# Studying a minibinder against bacterial NADH dehydrogenase

The binder covers an exposed strand and a neighbouring, largely hydrophobic helical face of a bacterial NADH dehydrogenase. This 65-residue minibinder pairs its first strand with the target's strand through backbone hydrogen bonds, while side chains from its sheet and helix rest against the helical face.

Target sequence: MFKGKNVAVIGGGNSGVEAAIDLAGLANQVTLLQASDKLTADEILQSRVYSKKNITVITNAKTTEIIGDDTVQGLTYLDCLQNEQKKLDVDGIFIQIGLLPNTEWLKGTLDLNTFGEIIVDKYGATNIPGVFAAGDCTDSPYKQIIISMGAGANAALSAFDYLIRN

Starting binder sequence: PPKVLIIFGFRRGRSSVLLLIFLEREDDDTFKVITIQREGGNIRTRRSTVKTPEEFVLEVLRPVL

Modelled complex:
């Protein structure tokens, strides 16, 4: 449950803005991060998100890292106007990755296909050593739960093998 | 020591589920797991320790499914 929690939403398209609006009814504070200078969501959704007192929208903020040492503590982002790394302390992070994902924060980090899906090999490996992906957020040709479960197991086993070897 | 991120997305009924799983070796025999799960508007964070990949599948992945 996120009642009384501070949360971040990464991505300012329709899905991200809808998530932020929904979360504003449950969370203490919602921070919506958008890499570009404007939200890309429909104007009606933008009007609704800006009307919420507990939603803070930060534009020109390119998410660079999720801070997850022993616990989830937050994220870092590049303030593209000041060219400055900044840290946001939150209890939870929402990333809109899926069939029609908001993957803007992943551009320049992970290889994506033309549909915005994470490109993986048969082991679930992405273009970044130590980062694996599986399921509907990837370039899997079929979006089905049993296929996602199998791909998830492959990615997990590959992740363990990576940790043992390095 | 290296850390690993697993990004796992799937649909369960009408809901989309997204997992961000942070995995790192804790000592010679154990691995620390932090799982951030999004389903609908809810985020849940879980912590666990596993000793083998099989234990990870059974104790971390299987209960989400």
């Amino acid at each position: 449950m996120f009642k009384g929690k501070n949360v971040a939403v990464i991505g300012g398209g329709n899905s991200g803005v809808e998530a932020a609006i929904d979360l504003a009814g449950l969370a203490n504070q919602v921070t919506l991060l958008q890499a570009s200078d404007k939200l890309t969501a429909d104007e009606i959704l933008q009007s609704r998100v800006y009307s919420k007192k507990n939603i803070t929208v930060i534009t020109n903020a390119k998410t660079t890292e999720i801070i997850g040492d022993d616990t989830v503590q937050g994220l870092t982002y590049l303030d593209c106007l000041q060219n400055e790394q900044k840290k946001l302390d939150v209890d939870g992070i929402f990333i809109q990755i899926g069939l029609l994902p908001n993957t803007e924060w992943l551009k320049g980090t992970l290889d994506l296909n033309t549909f915005g899906e994470i490109i993986v090999d048969k082991y679930g490996a992405t273009n970044i050593p130590g980062v694996f992906a599986a399921g509907d957020c990837t370039d899997s040709p079929y979006k089905q739960i049993i296929i996602s479960m199998g791909a998830g197991a492959n990615a997990a086993l590959s992740a363990f093998d990576y940790l043992i070897r390095n | 020591p290296p850390k690993v991120l697993i990004i796992f997305g799937f649909r369960r009924g009408r809901s989309s589920v997204l997992l961000l799983i942070f995995l790192e070796r804790e000592d010679d025999d154990t691995f620390k797991v932090i799982t951030i799960q999004r389903e609908g508007g809810n985020i849940r964070t879980r912590r666990s320790t596993v000793k083998t990949p099989e234990e990870f599948v059974l104790e971390v992945l299987r209960p989400v499914l």

All structures and binding effects here are computed rather than measured, so they may not hold in an experiment. Each design makes replacements in the best binder design so far and is compared with it.

## Glycine 9 to serine, threonine 45 to valine

Problem: Do these replacements weaken or strengthen binding?

Solution: They strengthen predicted binding, and both carry forward. Binder Ser9 keeps glycine's backbone pairing with target Ala134 and Asp136. Its hydroxyl adds hydrogen bonds to the backbone of target Asp136 and Cys137, and it nestles against Cys137. Position 45 makes no lasting contact before or after, so serine is the likelier cause, though it is not tested alone.

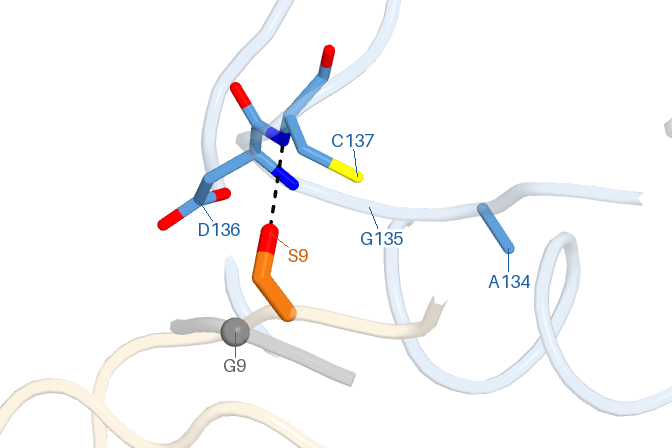
Glycine 9 to serine, with the old residue gray, the new one orange, and target Ala134, Gly135, Asp136 and Cys137 blue. In every panel, a dashed line is a polar contact in that particular model; the text goes by what most predictions agree on, which may be fewer bonds.

## Serine 9 to aspartate, leucine 20 to proline

Problem: Is this a favourable change for binding?

Solution: No, it is predicted to be highly unfavourable and is dropped. Binder Asp9 keeps the strand pairing but loses serine's side-chain hydrogen bonds and brings negative charge beside target Asp136. Position 20 stays off the target, but proline lacks a backbone NH and may disrupt the binder's second strand.

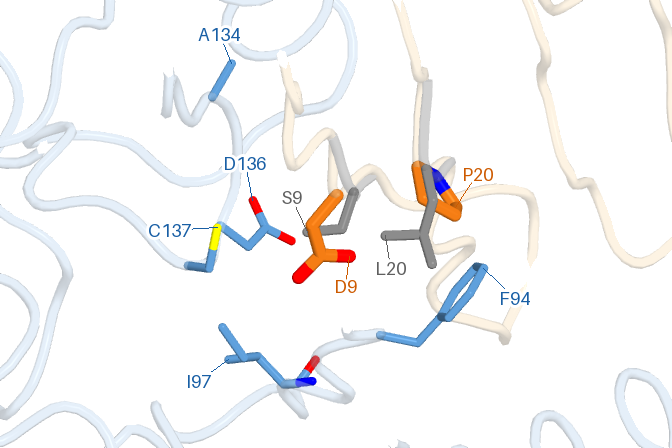
Serine 9 to aspartate and leucine 20 to proline near target Phe94, Ile97, Asp136 and Cys137, with the old binder overlaid on the new pose.

## Aspartate 28 to glutamate, leucine 58 to alanine

Problem: Would this pair make the binder better?

Solution: Probably not; predicted binding looks unchanged, and neither is kept. Neither the loop position, 28, nor the helix position, 58, engages the target before or after.

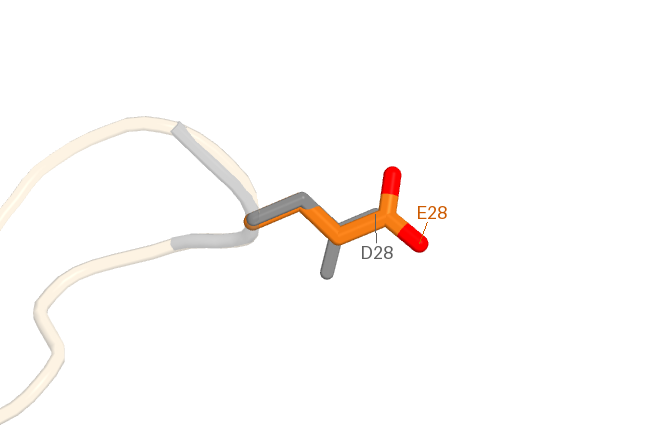
Aspartate 28 to glutamate, with the old binder overlaid on the new pose and no target residue close enough to draw.

## Arginine 11 to histidine, arginine 47 to asparagine

Problem: Do these replacements make the binder stickier?

Solution: No, it is modelled as about equally sticky, and both are dropped. Binder Arg11 only grazes target Asp136 and Ile145, whereas His11 hydrogen-bonds to Asp136. Binder Asn47 gives up a faint contact with target Asp69. The new bonds may do little more than replace bonds to water.

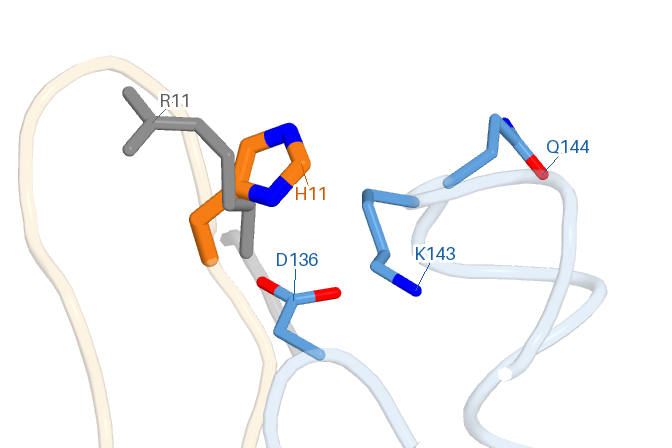
Arginine 11 to histidine beside target Asp136, Lys143 and Gln144.

## Lysine 3 to glutamine, leucine 5 to isoleucine, phenylalanine 22 to aspartate, glycine 41 to alanine

Problem: Does this design lose affinity?

Solution: Yes, predicted affinity falls, so it is set aside. Binder Lys3, Leu5 and Phe22 all lie against target Trp105, and none of their replacements does. Binder Ile5 also loses target Val131, and Ala41 loses a light touch on target Phe94. Uncovering the large tryptophan ring plausibly explains the decline.

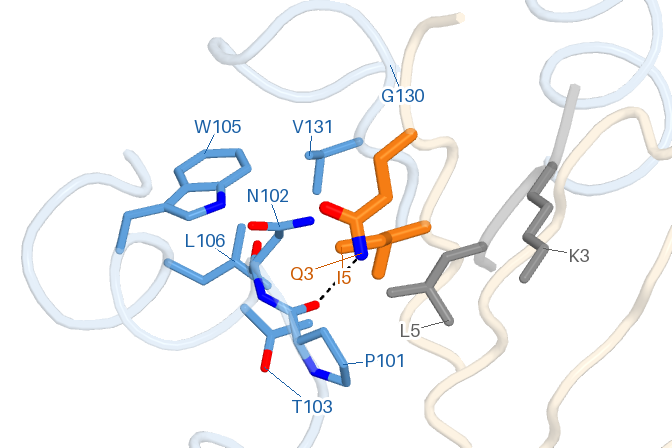
Leucine 5 to isoleucine and lysine 3 to glutamine near target Trp105, Leu106, Gly130 and Val131.

## Leucine 18 to methionine, phenylalanine 31 to histidine

Problem: Does this pair weaken or strengthen binding?

Solution: Neither; predicted binding is steady, and the pair is not kept. Binder Met18 leaves target Ile97 and only brushes Asn102. Binder His31 keeps a ring against target Phe160 but loses Leu163. The pose shifts, and the contacts do not explain why these losses are tolerated.

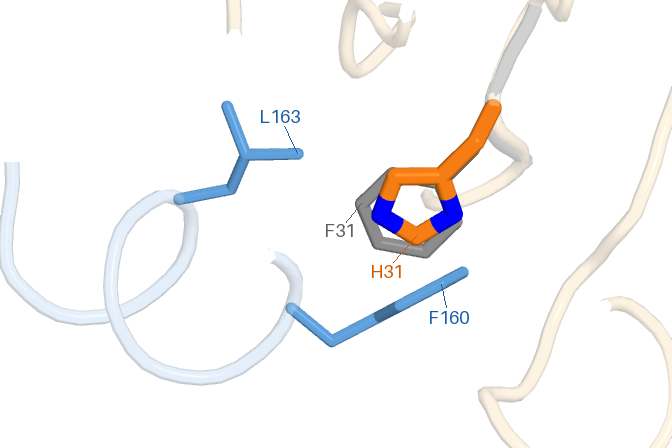
Phenylalanine 31 to histidine near target Phe160 and Leu163, with the old binder overlaid on the new pose.

## Proline 2 to tyrosine, arginine 47 to histidine

Problem: Could you say whether this change favours binding?

Solution: It is computed to be unfavourable and is dropped. Binder Pro2 rests on target Asn166, while Tyr2 finds no stable partner. Position 47 merely trades glancing contacts. As the pose moves, binder Leu18 and Ile43 lose target Ile97 and Phe94 respectively, so some of the cost may be indirect.

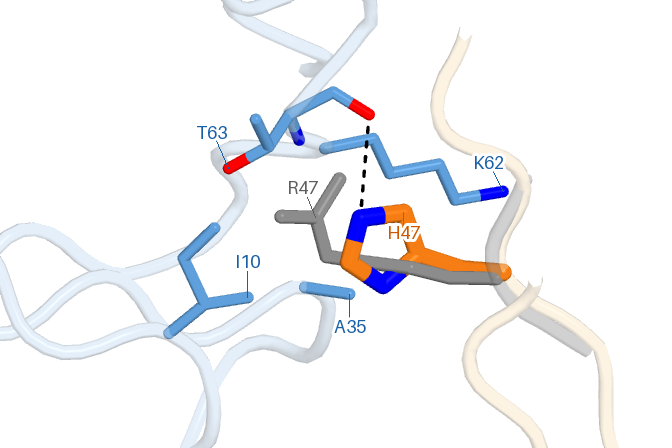
Arginine 47 to histidine near target Ala35, Lys62 and Thr63, with the old binder overlaid on the new pose.

## Glutamate 24 to arginine, arginine 38 to methionine

Problem: Would these replacements improve the binder?

Solution: Probably not; the prediction is about level despite a shifted pose, and neither is kept. Position 24 skims target Leu163 with either charge. Binder Met38 loses arginine's marginal contacts with target Ile95, Gln96 and Ile97, which apparently contribute little.

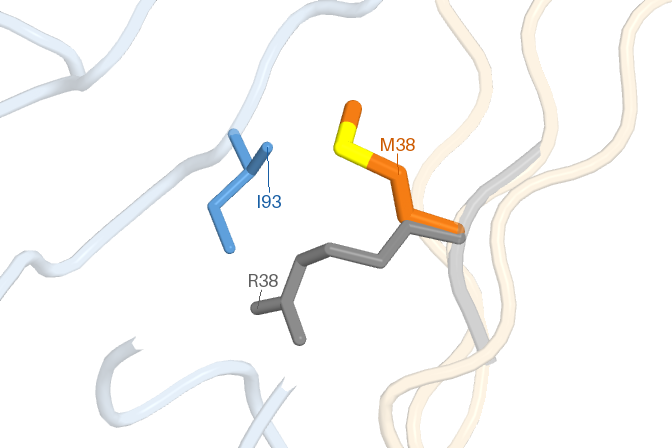
Arginine 38 to methionine near target Ile93, with the old binder overlaid on the new pose.

## Phenylalanine 22 to leucine, phenylalanine 31 to tyrosine, glycine 41 to alanine, lysine 51 to tyrosine

Problem: Is this design stickier?

Solution: No, it is predicted to be less sticky and is discarded. Binder Tyr31 still meets target Phe160 and Leu163, and position 51 remains unengaged. Binder Leu22, however, loses target Trp105, and Ala41 no longer grazes target Phe94. Losing the aromatic contact with tryptophan is a plausible cause, though not isolated.

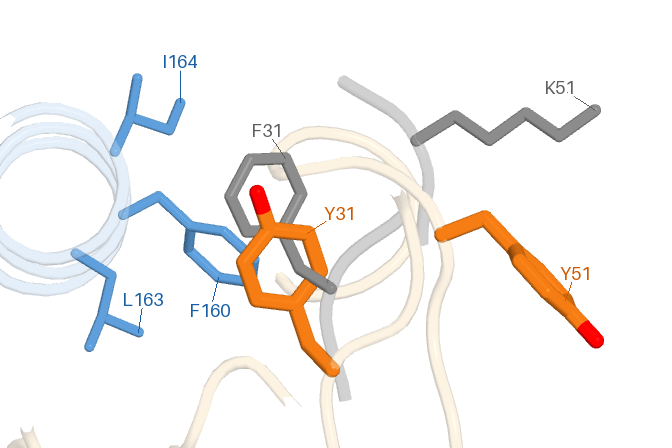
Phenylalanine 31 to tyrosine and lysine 51 to tyrosine, with target Phe160, Leu163 and Ile164.

## Leucine 5 to isoleucine, serine 9 to aspartate, arginine 25 to aspartate, phenylalanine 31 to arginine

Problem: Does this combination cost affinity?

Solution: Yes, the predicted loss is large, and nothing carries forward. No reliable binding arrangement emerges, so the new contacts are unknown. Possible causes include charge at position 31, formerly against hydrophobic target Phe160 and Leu163, and removal of the binder's Ser9 hydroxyl.

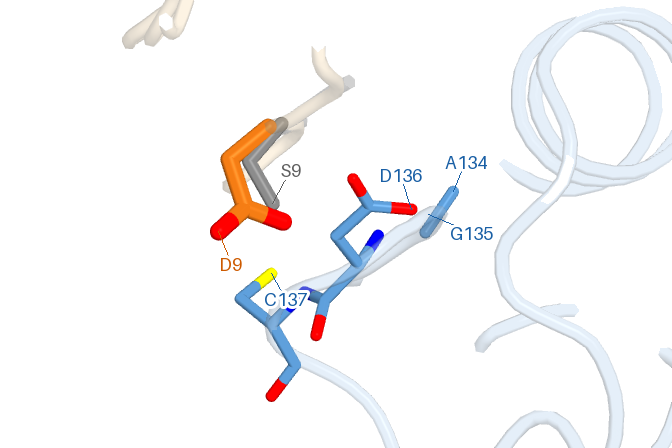
Serine 9 to aspartate, with this design overlaid on the earlier pose beside target Ala134, Gly135, Asp136 and Cys137.

## Leucine 5 to isoleucine, serine 9 to aspartate

Problem: Does this pair alone weaken or strengthen binding?

Solution: It greatly weakens predicted binding and is dropped. The pose shifts, and binder Ile5 loses target Trp105 and Val131. Binder Asp9 retains the hydrogen bonds here but presses against target Asp136, suggesting repulsion between like charges. The earlier design with Ile5 and Ser9 suffers less, which also casts suspicion on aspartate.

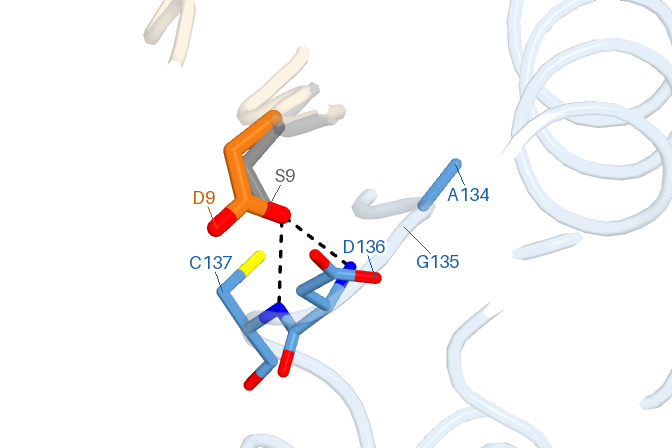
Serine 9 to aspartate near target Ala134, Asp136 and Cys137, with the old binder overlaid on the new pose.

## Lysine 3 to glutamate, arginine 11 to proline, leucine 18 to glutamate, isoleucine 43 to leucine

Problem: Are these replacements favourable for binding?

Solution: No, they are modelled as unfavourable and are not kept. Binder Glu3 loses target Trp105, Glu18 scarcely reaches target Ile97, and Leu43 holds target Phe94 but loses Ile95. Binder Pro11 does settle against target Ile145. The glutamates probably suit those nonpolar surfaces less well than leucine or lysine's long hydrocarbon stem.

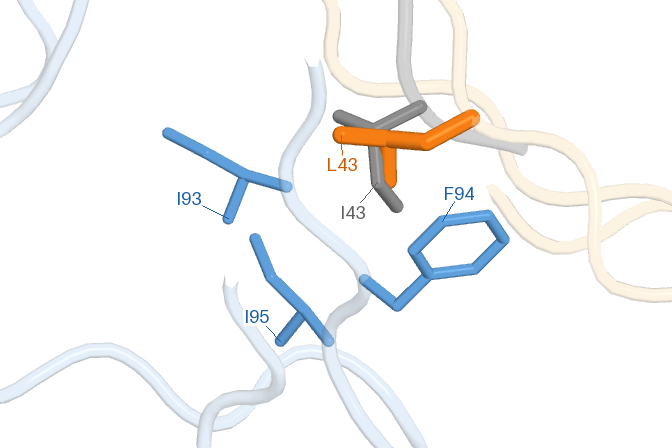
Isoleucine 43 to leucine beside target Ile93, Phe94 and Ile95.

## Leucine 5 to phenylalanine, leucine 61 to isoleucine

Problem: Would this pair make a better binder?

Solution: Probably not; it looks worse in the prediction and is dropped. Binder Phe5 keeps its backbone pairing but meets target Ile66 instead of Trp105 and Val131. Closer contact between binder Ile61 and target Ala156, with gains elsewhere, does not compensate. Leucine seems to fit beside the tryptophan better than either phenylalanine or isoleucine.

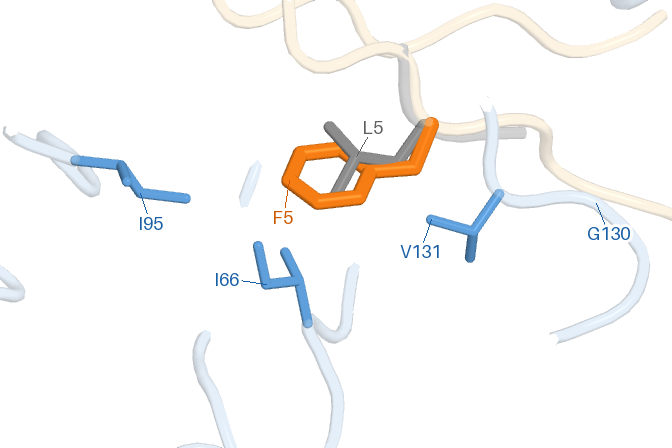
Leucine 5 to phenylalanine near target Ile66, Ile95, Gly130 and Val131, with the old binder overlaid on the new pose.

## Valine 4 to alanine, asparagine 42 to arginine

Problem: Does this pair make the binder stickier?

Solution: Yes, it is predicted to be stickier, and both join the best design so far. Binder Val4 touches target Gly130, Phe132, Ala159, Tyr162 and Leu163, whereas Ala4 keeps only Leu163. Binder Arg42 loses a faint contact with target Phe94. These losses do not explain the gain, but the pose shifts, and a smaller side chain may let the strand seat more comfortably.

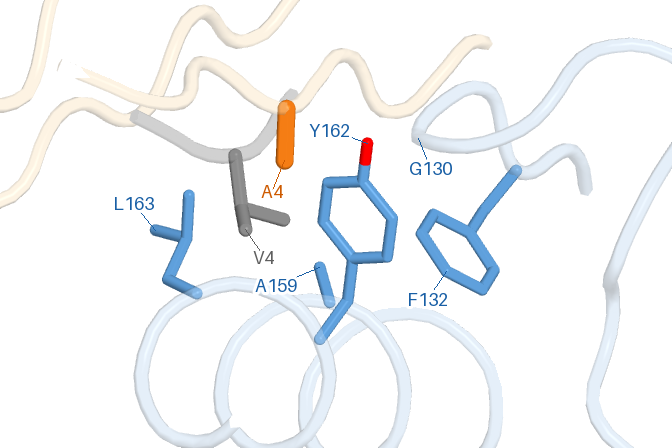
Valine 4 to alanine among target Gly130, Phe132, Ala159, Tyr162 and Leu163.

## Isoleucine 7 to methionine, arginine 38 to lysine, arginine 44 to leucine, arginine 47 to methionine

Problem: Does this design lose affinity?

Solution: Yes, computed affinity drops, and it is set aside. In a shifted pose, binder Met7 keeps target Ile118 and Ala133 and adds Leu110, while Met47 gains target Ile95. Positions 38 and 44 stay unengaged. The contacts leave the decline unexplained; flexible methionine may support the strand less well than branched isoleucine.

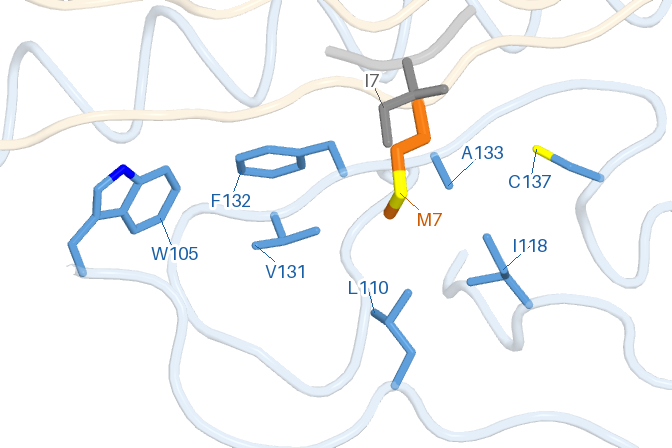
Isoleucine 7 to methionine near target Leu110, Ile118, Phe132 and Ala133.

## Aspartate 27 to asparagine, isoleucine 43 to valine

Problem: Do these replacements weaken or strengthen binding?

Solution: Neither; modelled binding holds steady, and the best design so far stands. Position 27 stays off the target. Binder Val43 gains a hydrophobic contact with target Ile95, without evident benefit.

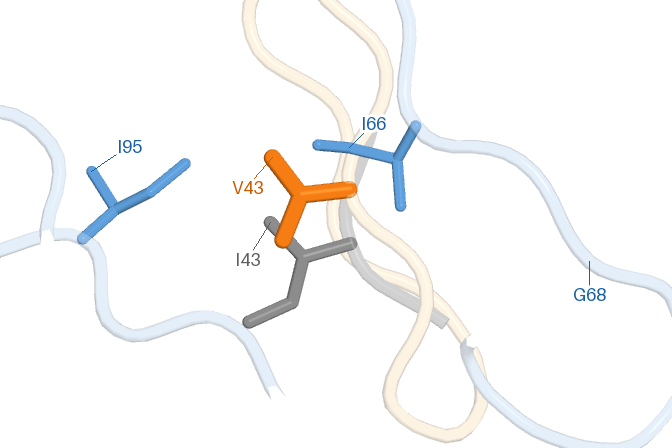
Isoleucine 43 to valine near target Ile66, Gly68 and Ile95.

## Arginine 14 to serine, isoleucine 43 to valine, serine 48 to arginine, valine 64 to glutamine

Problem: Would you call this change favourable for binding?

Solution: Yes, it is predicted to be favourable, and all four carry forward. Positions 14 and 48 remain unengaged, and binder Val43 just brushes target Ile66. Binder Gln64 reaches target Met149, which valine does not, while binder Leu61 and Leu65 gain target Ala153 and Ile145 respectively. Better seating of the binder's helix and tail may explain the gain, though no single replacement can be credited.

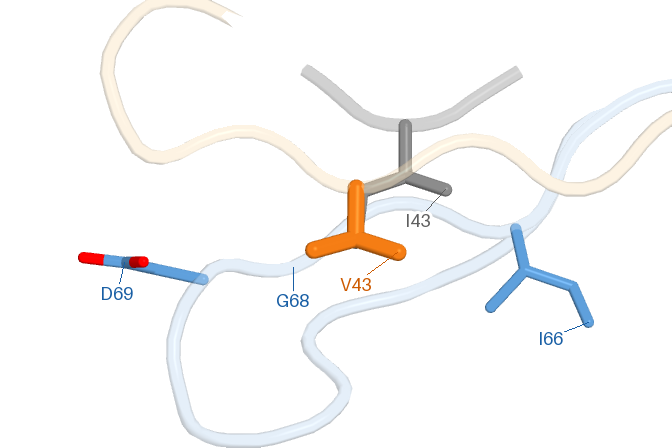
Isoleucine 43 to valine near target Ile66, Gly68 and Asp69.

## Serine 9 to glutamine, arginine 11 to tyrosine, proline 53 to tyrosine, phenylalanine 56 to tyrosine

Problem: Would these replacements make the binder better?

Solution: Probably not; predicted binding is worse, and none is kept. Binder Gln9 loses serine's side-chain hydrogen bonds, perhaps because it is too long, although Tyr11 adds a backbone bond to target Asp136. Binder Tyr53 extends from target Phe160 onto Ala156 and Leu157, and Tyr56 keeps its partners. Binder Leu61, Gln64 and Leu65 lose their recently gained contacts, suggesting that added bulk unseats the helix's far end.

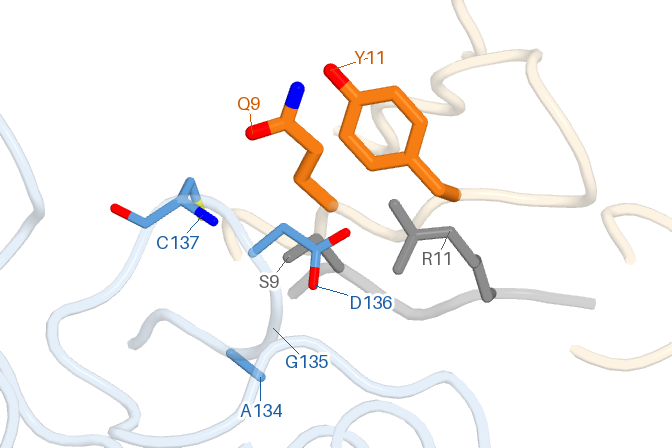
Serine 9 to glutamine and arginine 11 to tyrosine beside target Ala134, Gly135, Asp136 and Cys137.

## What this target wants from a binder

The best design overall carries Ala4, Ser9, Ser14, Arg42, Val43, Val45, Arg48 and Gln64. It is predicted to bind far better than the start, with a confidently modelled interface.

Final binder sequence: PPKALIIFSFRRGSSSVLLLIFLEREDDDTFKVITIQREGGRVRVRRRTVKTPEEFVLEVLRPQL

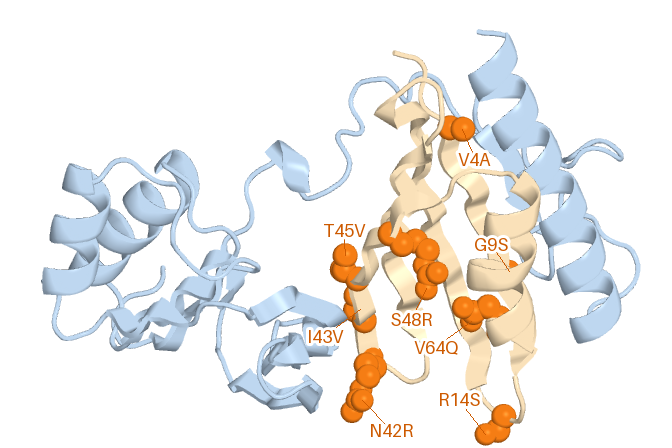
The final complex, with the target pale blue, the binder pale orange, and side chains that differ from the start as orange spheres.

The predictions favour a first strand paired with the backbone of target Gly130, Phe132, Ala134 and Asp136. Along it, they prefer small alanine at binder position 4 (tested only alongside Arg42), leucine at 5 against target Trp105, isoleucine at 7 against target Ile118, and short, neutral serine at 9 bonding to target Asp136 and Cys137.

They also favour hydrophobic cover for the helical face. Binder Ile6, Phe8 and Phe10, never varied here, span it from target Ala159 to Ile145. Binder Leu23, Phe31, Val50, Pro53 and Phe56 surround target Phe160, while binder Leu61, Gln64 and Leu65 reach target Ala153, Met149 and Ile145.

Above all, the predictions argue against aspartate at binder position 9. Designs that give up contact with target Trp105, put proline in a strand or add bulk at the start of the binder's helix also fare worse, though each carries other replacements too. Extra contacts alone are a poor guide to predicted affinity.